The target is a STAS domain-containing protein from Nonomuraea. Its binding site lies mostly on helices and adjoining loops, where nonpolar side chains sit among polar and charged ones.

Target sequence: MLRVTVRRDRSAVVVALKGELDLHTQPLAEDAFAQVLTETAPHPSGVIADLSELTFCDSTGLSALISARHRLAADGRPLVLAGVHDRVTQVLSLTGLDRVFGCYATVAEAASALDQDG

Starting minibinder, 85 residues: SPERYESIAEILRALREALREVERGNEEARERVYYLLMQLAEEIDDDEEFADVIREKAEEFRKGGSVEAIRYLIDIAEFYRRRRQ

Predicted complex (target, then binder):
């Protein structure tokens, strides 16, 4: 089971993923990221995938996050990960994808990173 | 000359098949997995960071690296294929 919520946090949008992200549940995550792409006022500085309550994520789940990253980047919006914990960290490290995502311990840290003038 | 596939879909099908052979104990199939991963990386032209990850994992796999890592990358690349259609 996966529950997905979308909220604004100042200039960023937070997509919180709670439960299991896999082949069966990944459409819920895809729908949430698509919602962000269609809601533009005010334009977010970036999107934070909050993984702090994610209890399972396999390669299919990672594929969904990578696809979201690509679609958001095409619209000028970065996607970063927050709340990455042991299970997700293991999969990211195993695949080498920890070098593809910006990863932060907390939503607050991710939000601060997105607010920086580069 | 090495076998060259025309599409990501064909490469991924061959990868799954070759990976199964390694799982069955056919260590010679590791070279075929390596070659197919390098072809896959060439076909990923819109994400050089991901292509670099694939190349790195191909080198590790050739030297006895993780079957599980390759399985994850195949699934991720399948998502790339579907998006490009």
């Amino acid at each position: 089971m996966l529950r997905v919520t979308v909220r604004r946090d100042r200039s960023a949008v937070v997509v919180a993923l709670k439960g299991e992200l896999d082949l069966h549940t990944q459409p819920l995550a895809e729908d949430a990221f698509a919602q962000v792409l269609t809601e533009t006022a005010p334009h977010p500085s970036g999107v934070i995938a909050d993984l702090s309550e994610l209890t399972f994520c396999d390669s299919t789940g990672l594929s969904a996050l990578i696809s979201a990253r690509h679609r958001l980047a095409a619209d000028g919006r970065p996607l970063v990960l927050a709340g990455v914990h042991d299970r997700v960290t293991q999969v990211l490290s195993l695949t080498g994808l920890d070098r593809v995502f910006g990863c932060y311990a907390t939503v607050a840290e991710a939000a601060s990173a997105l607010d920086q003038d580069g | 000359s090495p076998e060259r596939y025309e599409s990501i879909a064909e490469i991924l099908r061959a990868l799954r098949e070759a990976l199964r052979e390694v799982e069955r104990g056919n260590e010679e199939a590791r070279e075929r997995v390596y070659y197919l991963l390098m072809q896959l990386a060439e076909e990923i032209d819109d994400d050089e960071e991901f292509a670099d990850v694939i190349r790195e994992k191909a080198e590790e796999f050739r030297k006895g690296g993780s079957v599980e890592a390759i399985r994850y990358l195949i699934d991720i690349a399948e998502f790339y294929r579907r998006r490009r259609q």

All structures and all changes in binding described here were computational predictions, unconfirmed by measurement. The starting design faced the site mainly with helices 3 and 4. Every swap was made in the binder, and each variant was compared with the parent sequence, meaning the best design up to that point.

## Variant 1

With p.Glu68Gln + p.Leu73Ile, computed binding went down. On helix 4, residue 68 still rested on target Leu94 and residue 73 still grazed target Thr95. One swap removed a charge and the other added branching near the backbone, but the contacts did not explain the decline.

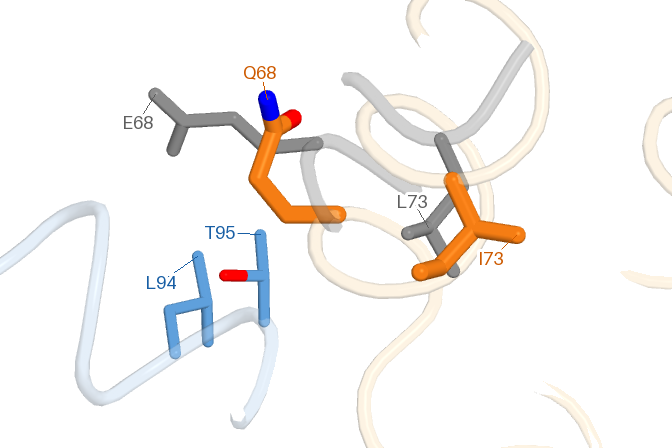
p.Glu68Gln + p.Leu73Ile by target Leu94 and Thr95, with old side chains gray, new ones orange and target residues blue. Each close-up shows one of several predicted models, with close polar atoms joined by dashes; the text counts only contacts that most of the models share.

## Variant 2

Computed binding also fell for p.Ile76Leu + p.Phe79Ser. Leucine kept isoleucine's packing against target Leu62, Ser63, Ile66 and Leu97 but lost a backbone hydrogen bond to Ser63. Serine bonded to Ser63, replacing a ring that had covered target Gln26, Ser63 and Ser67. Binder Phe50 also left target Leu97, so a looser fit may have contributed.

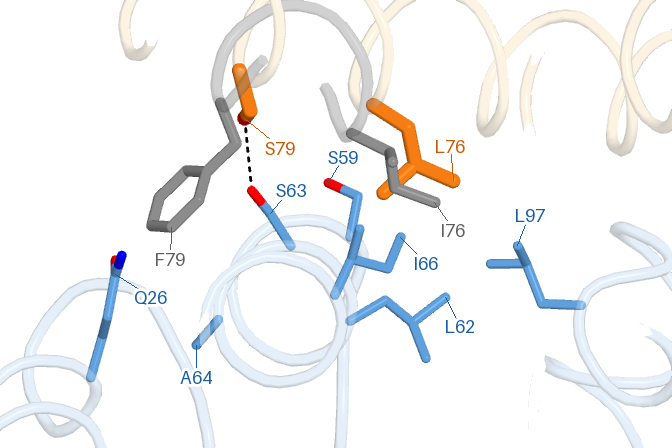
p.Ile76Leu + p.Phe79Ser with target Gln26, Leu62, Ser63, Ile66 and Leu97.

## Variant 3

The swaps p.Glu49Asp + p.Ala69Asn + p.Tyr80Phe + p.Arg83Leu sent computed binding sharply down. No reliable pose emerged, so no single swap could be blamed. In the parent, Glu49 had paired with target Arg69, Ala69 had touched target Leu94, and Tyr80 and Arg83 had leaned on target His70.

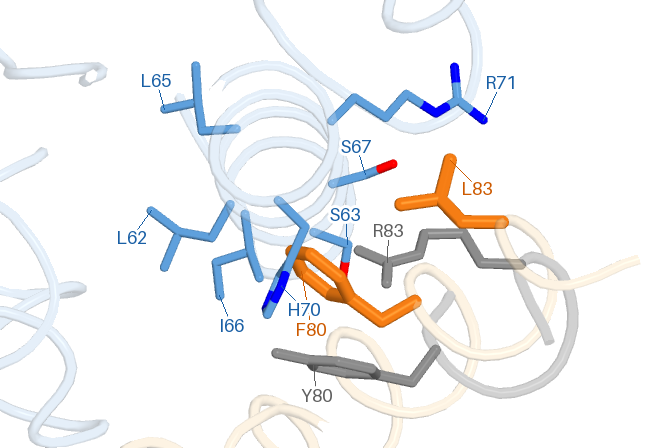
p.Arg83Leu + p.Tyr80Phe laid onto the parent's pose, with target Ile66, Ser67 and His70.

## Variant 4

For p.Glu68Val + p.Ala69Ser + p.Tyr72Thr + p.Phe79Tyr, computed binding went down, and the pose was uncertain. Binder Tyr72 had spanned target Asp58, Ser59, Val91, Leu94 and Thr95. Threonine was probably too short to cover that surface, though the other swaps may also have mattered.

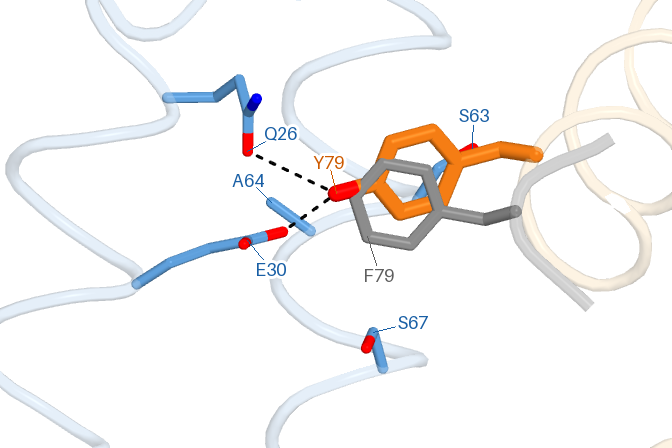
p.Phe79Tyr with target Gln26, Ser63 and Ser67.

## Variant 5

Computed binding was about level after p.Glu68Leu + p.Arg83Pro. Leucine lay against target Leu94 as glutamate had. Proline, near the end of helix 4, gave up arginine's contact with target His70, while binder Asp46 gained a hydrogen bond to that histidine, perhaps compensating. The starting design remained the parent.

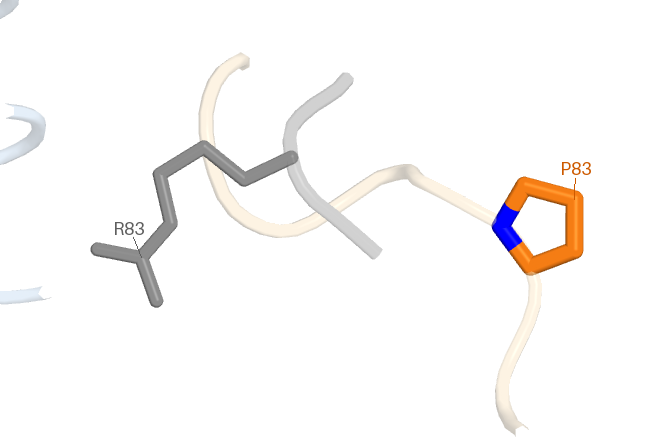
p.Arg83Pro, with the old binder laid onto the new pose and no target residue near enough to draw.

## Variant 6

With p.Asp47Asn + p.Glu56Arg, computed binding went up sharply. Loop residue 47 lost its salt bridge to target Arg69 but stayed against His70. On helix 3, residue 56 traded a salt bridge with target Arg99 for packing against it, despite their like charges. Binder Glu49 gained target Val100, Val53 shifted from target Gly96 to Leu97, and Phe50 left Leu97.

The binder may have settled into a better fit, but these contacts did not readily explain so large a gain. Both swaps entered the parent sequence.

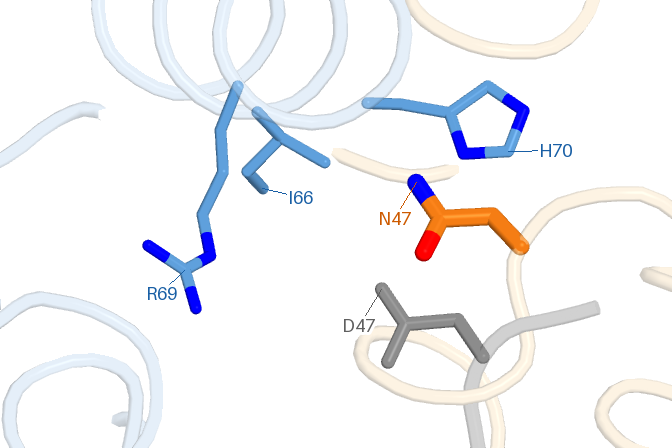
p.Asp47Asn with target Ile66, Arg69 and His70.

## Variant 7

A steep fall in computed binding followed p.Glu49Lys + p.Arg56His + p.Tyr72Leu + p.Leu73Tyr. The complex could not be placed with confidence. Lysine put a positive charge where glutamate had paired with target Arg69, and leucine could not supply the hydrogen bond that Tyr72 made to target Arg87 in this parent. Either could have contributed.

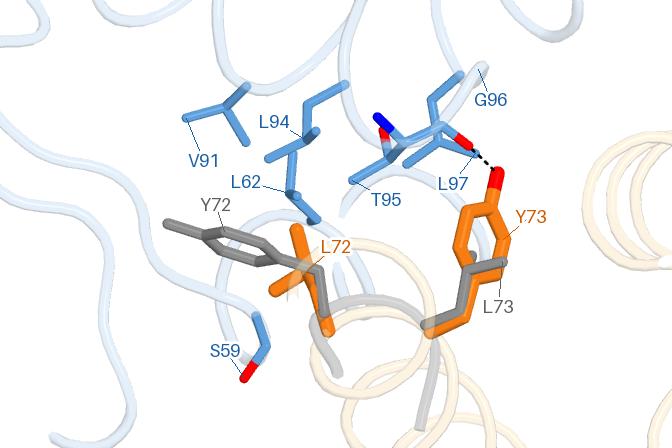
p.Tyr72Leu + p.Leu73Tyr with target Val91, Leu94 and Thr95.

## Variant 8

The pair p.Ala69Trp + p.Tyr72Thr took computed binding far down, with no dependable pose. Tryptophan added bulk where alanine had fitted against target Leu94, while threonine removed the ring lying across target Val91, Leu94 and Thr95. Crowding and lost coverage were both plausible causes.

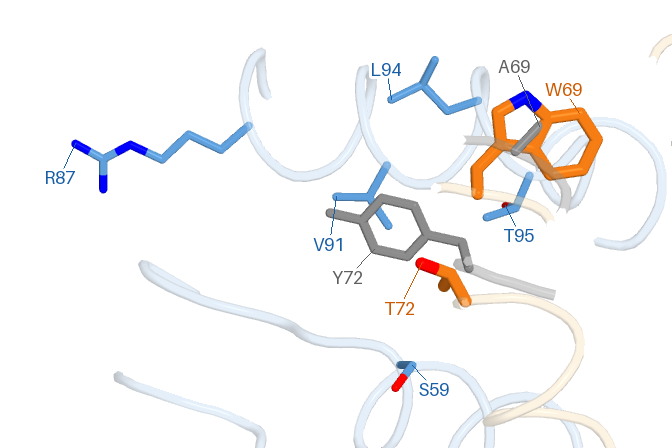
p.Tyr72Thr + p.Ala69Trp with target Arg87, Val91, Leu94 and Thr95.

## Variant 9

Computed binding dropped heavily with p.Ser66Asp + p.Ala69Leu. Loop residue 66 lost its faint touch on target Leu94. Leucine reached both Leu94 and Thr95, but binder Glu68 and Tyr72 came off Leu94, and Asn47 left target His70. The larger side chain may have displaced its neighbours, although the added charge could also have been responsible.

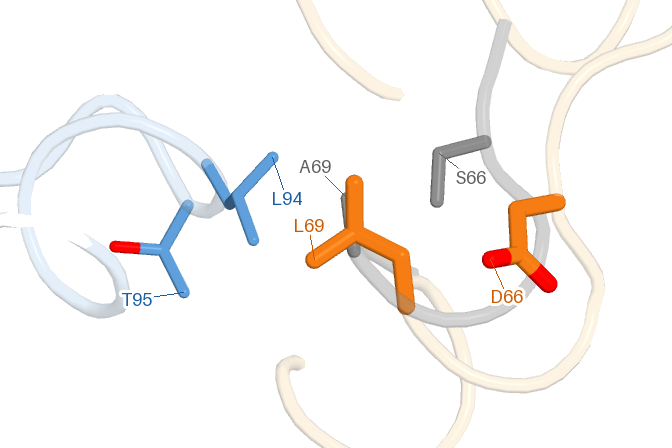
p.Ala69Leu + p.Ser66Asp with target Leu94 and Thr95.

## Variant 10

After p.Asn47Trp + p.Phe50Asn, computed binding was far lower. Tryptophan kept the contact with target His70. Phe50 had packed against target Ile66, whereas asparagine only brushed Ile66, Leu97 and Val100, and binder Asp46, Glu49 and Ile76 each lost a contact. A small polar side chain probably suited this greasy patch poorly.

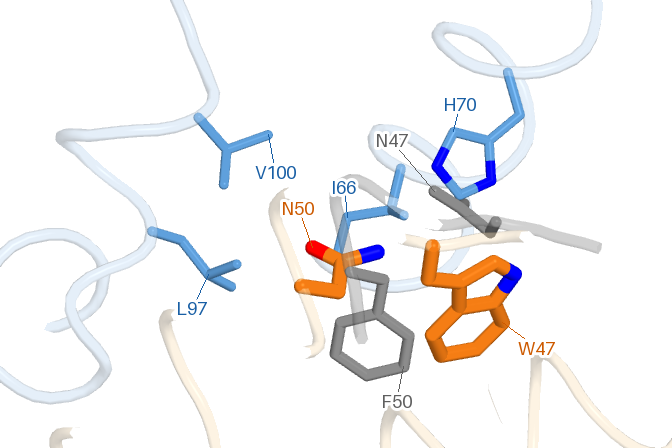
p.Asn47Trp + p.Phe50Asn with target Ile66, His70, Leu97 and Val100.

## Variant 11

The combination p.Glu49Val + p.Val53Ile + p.Arg56Glu + p.Ala69Ser brought computed binding sharply down. Valine touched target Arg69 but could not form glutamate's salt bridge. Residue 53 moved from target Leu97 to Val100, and serine stayed on target Leu94. Glu56 recovered its salt bridge to target Arg99, which was not enough to rescue this combination.

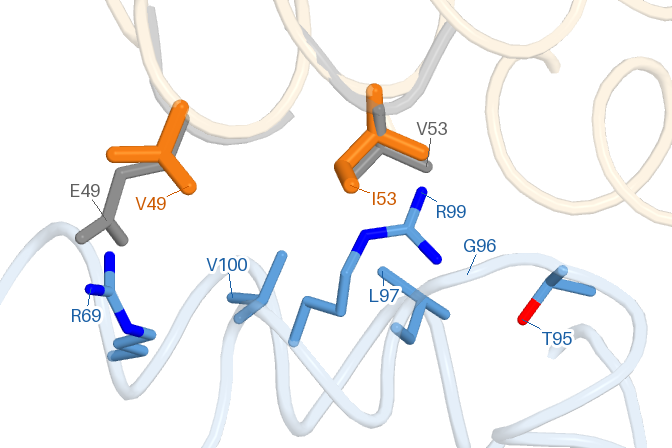
p.Val53Ile + p.Glu49Val with target Arg69, Leu97 and Val100.

## Variant 12

With p.Glu49Gln + p.Lys57Gln + p.Ile76Arg + p.Tyr80Arg, computed binding went down steeply, and no trustworthy pose remained. Ile76 and Tyr80 had covered target Leu62 and Ile66, respectively, a nonpolar surface unlikely to welcome two arginines. The glutamines also removed the charges facing target Arg69 and the Leu94 backbone.

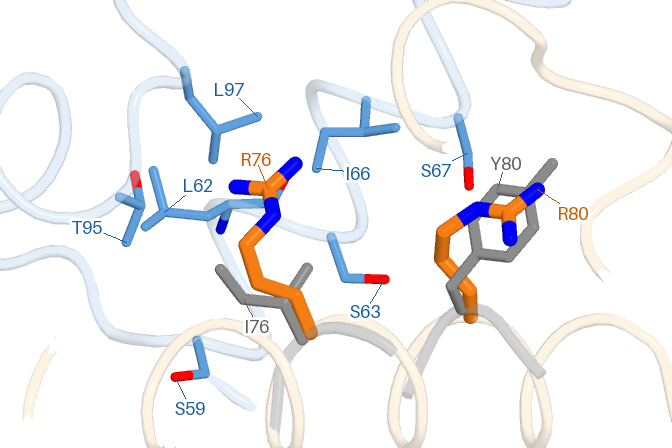
p.Ile76Arg + p.Tyr80Arg laid onto the parent's pose, with target Leu62, Ser63 and Ile66.

## Variant 13

A large drop in computed binding came with p.Lys57Met + p.Leu73Ala. Lysine had hydrogen-bonded to the backbone of target Leu94 and packed against Thr95. Methionine, lacking the amino group, merely skimmed Thr95, and alanine lost leucine's light contact there. The missing bond was one likely cost, and shrinking Leu73 may also have loosened the binder's own packing.

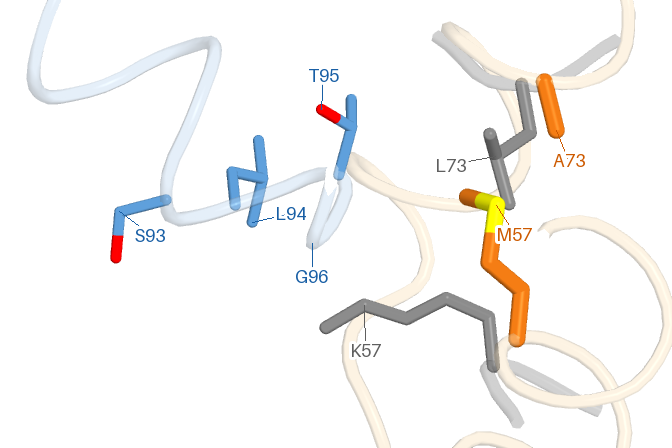
p.Lys57Met + p.Leu73Ala with target Leu94 and Thr95.

## Variant 14

Computed binding went down with p.Asp46Glu + p.Ile76Ser. Loop residue 46 lost its backbone hydrogen bond to target His70. Serine made hydrogen bonds with target Ser59 and Ser63 but gave up isoleucine's packing, including that on Leu62. Polar bonds seemed a poor substitute for nonpolar cover, though the swaps were not tested separately.

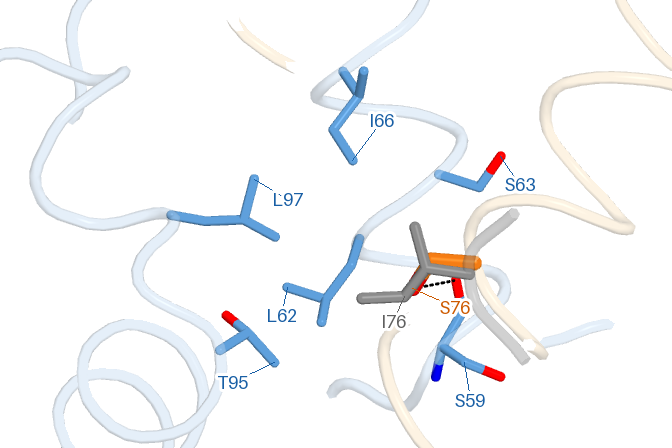
p.Ile76Ser with target Ser59, Leu62 and Ser63.

## Variant 15

For p.Phe50Ala + p.Ala69Pro + p.Tyr72Phe + p.Leu73Ile, computed binding fell a long way, leaving the pose unresolved. Alanine removed the ring on target Ile66, and phenylalanine lacked the hydroxyl suited to bonding with target Arg87. Proline may also have distorted helix 4 beside target Leu94.

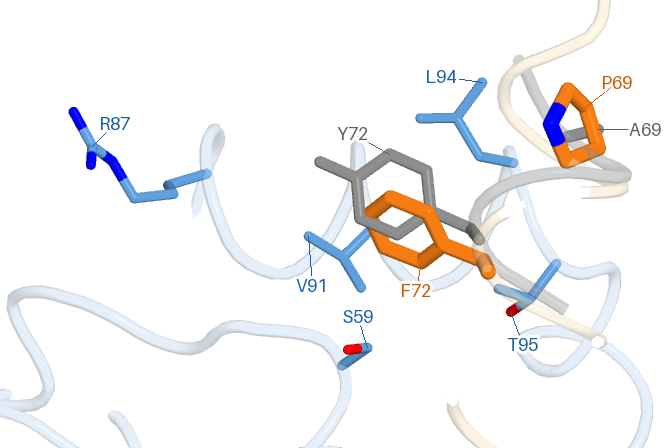
p.Tyr72Phe + p.Ala69Pro with target Arg87, Val91, Leu94 and Thr95.

## Variant 16

The swaps p.Arg81Ala + p.Arg84Glu raised computed binding. Neither arginine, near the end of helix 4, had held a steady target contact, and Ala81 made none either. Glu84 formed a salt bridge with target Arg71 and a hydrogen bond to Ser67, making it the likelier contributor. Binder Glu49, Phe50 and Tyr80 also gained packing. This variant became the parent sequence.

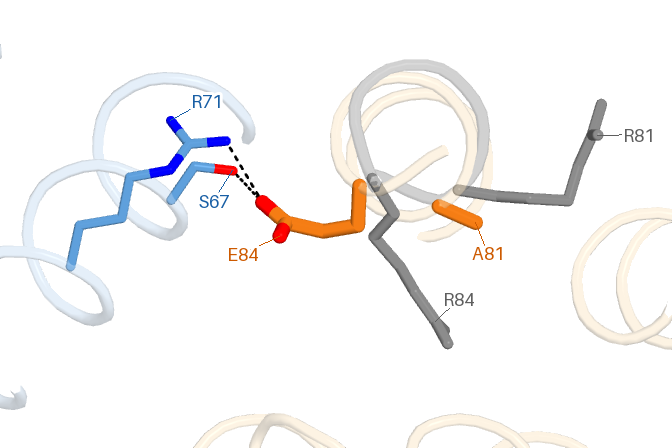
p.Arg84Glu + p.Arg81Ala with target Ser67 and Arg71.

## Variant 17

Computed binding went up with p.Ser66Pro + p.Ala77Val + p.Phe79Gly + p.Arg83Leu. Pro66 and Val77 had no lasting target contact, and glycine gave up phenylalanine's packing on target Ser59 and Thr60. Residue 83 lost hydrogen bonds to target Gln26 and Ser63 and a salt bridge to Glu30. As leucine, it packed against target Ser63, Ala64 and Ser67 and made a backbone hydrogen bond with Arg71.

Removing bulk may have let the helix end sit closer, but no swap could be credited alone, and Leu83 had also appeared in the much poorer variant 3. All four were kept.

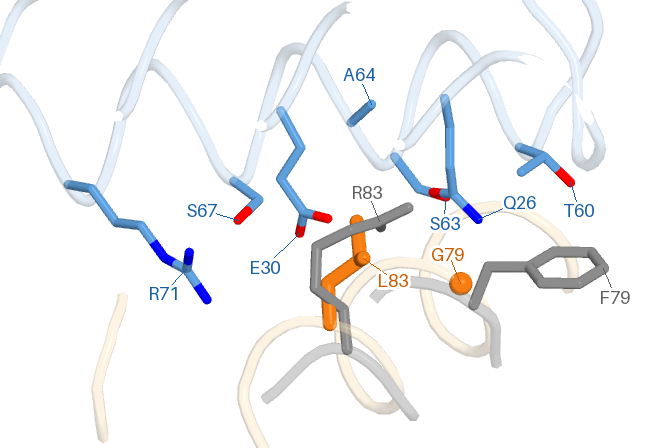
p.Arg83Leu + p.Phe79Gly with target Gln26, Glu30, Ser63, Ala64, Ser67 and Arg71.

## Final design and target preferences

The best design was variant 17, which also carried the swaps from variants 6 and 16. Its computed binding was far above the starting design's, with a confidently predicted interface.

Final sequence: SPERYESIAEILRALREALREVERGNEEARERVYYLLMQLAEEIDDNEEFADVIRRKAEEFRKGGPVEAIRYLIDIVEGYARLEQ

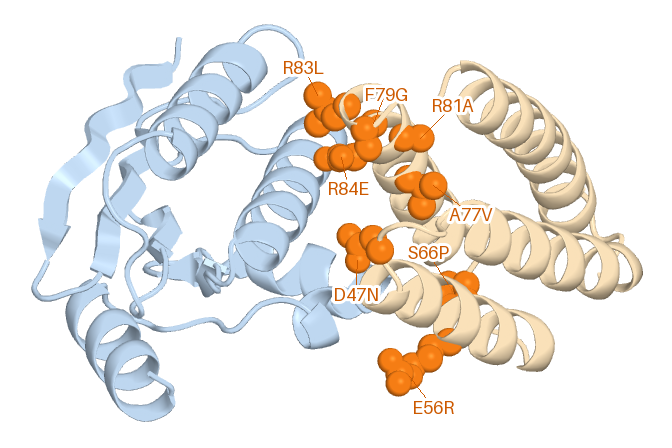
The final complex, with the target pale blue, the binder pale orange and side chains that differ from the start as orange spheres.

Because swaps always came in groups, the preferences for individual positions remained inferences. The predictions favored nonpolar cover of target Leu62, Ile66 and Leu97 by binder Phe50, Val53, Ile76 and Tyr80. Around target Val91, Leu94 and Thr95, they favored tyrosine at binder position 72, a small alanine at 69, leucine at 73 and a lysine at 57 able to bond to the backbone.

At the edges, they favored binder Glu49 and Glu84 opposite target Arg69 and Arg71, and Asp46 and Asn47 beside target His70. Binder Arg56 lay against target Arg99 in the best design, so charge pairing alone was an unreliable guide. Binder positions 68, 79 and 83 appeared more tolerant, depending on the accompanying swaps.

The predictions argued against enlarging binder Ala69, shrinking Tyr72, removing the charge of Glu49 or Lys57, and putting small polar or charged side chains at positions 50 and 76.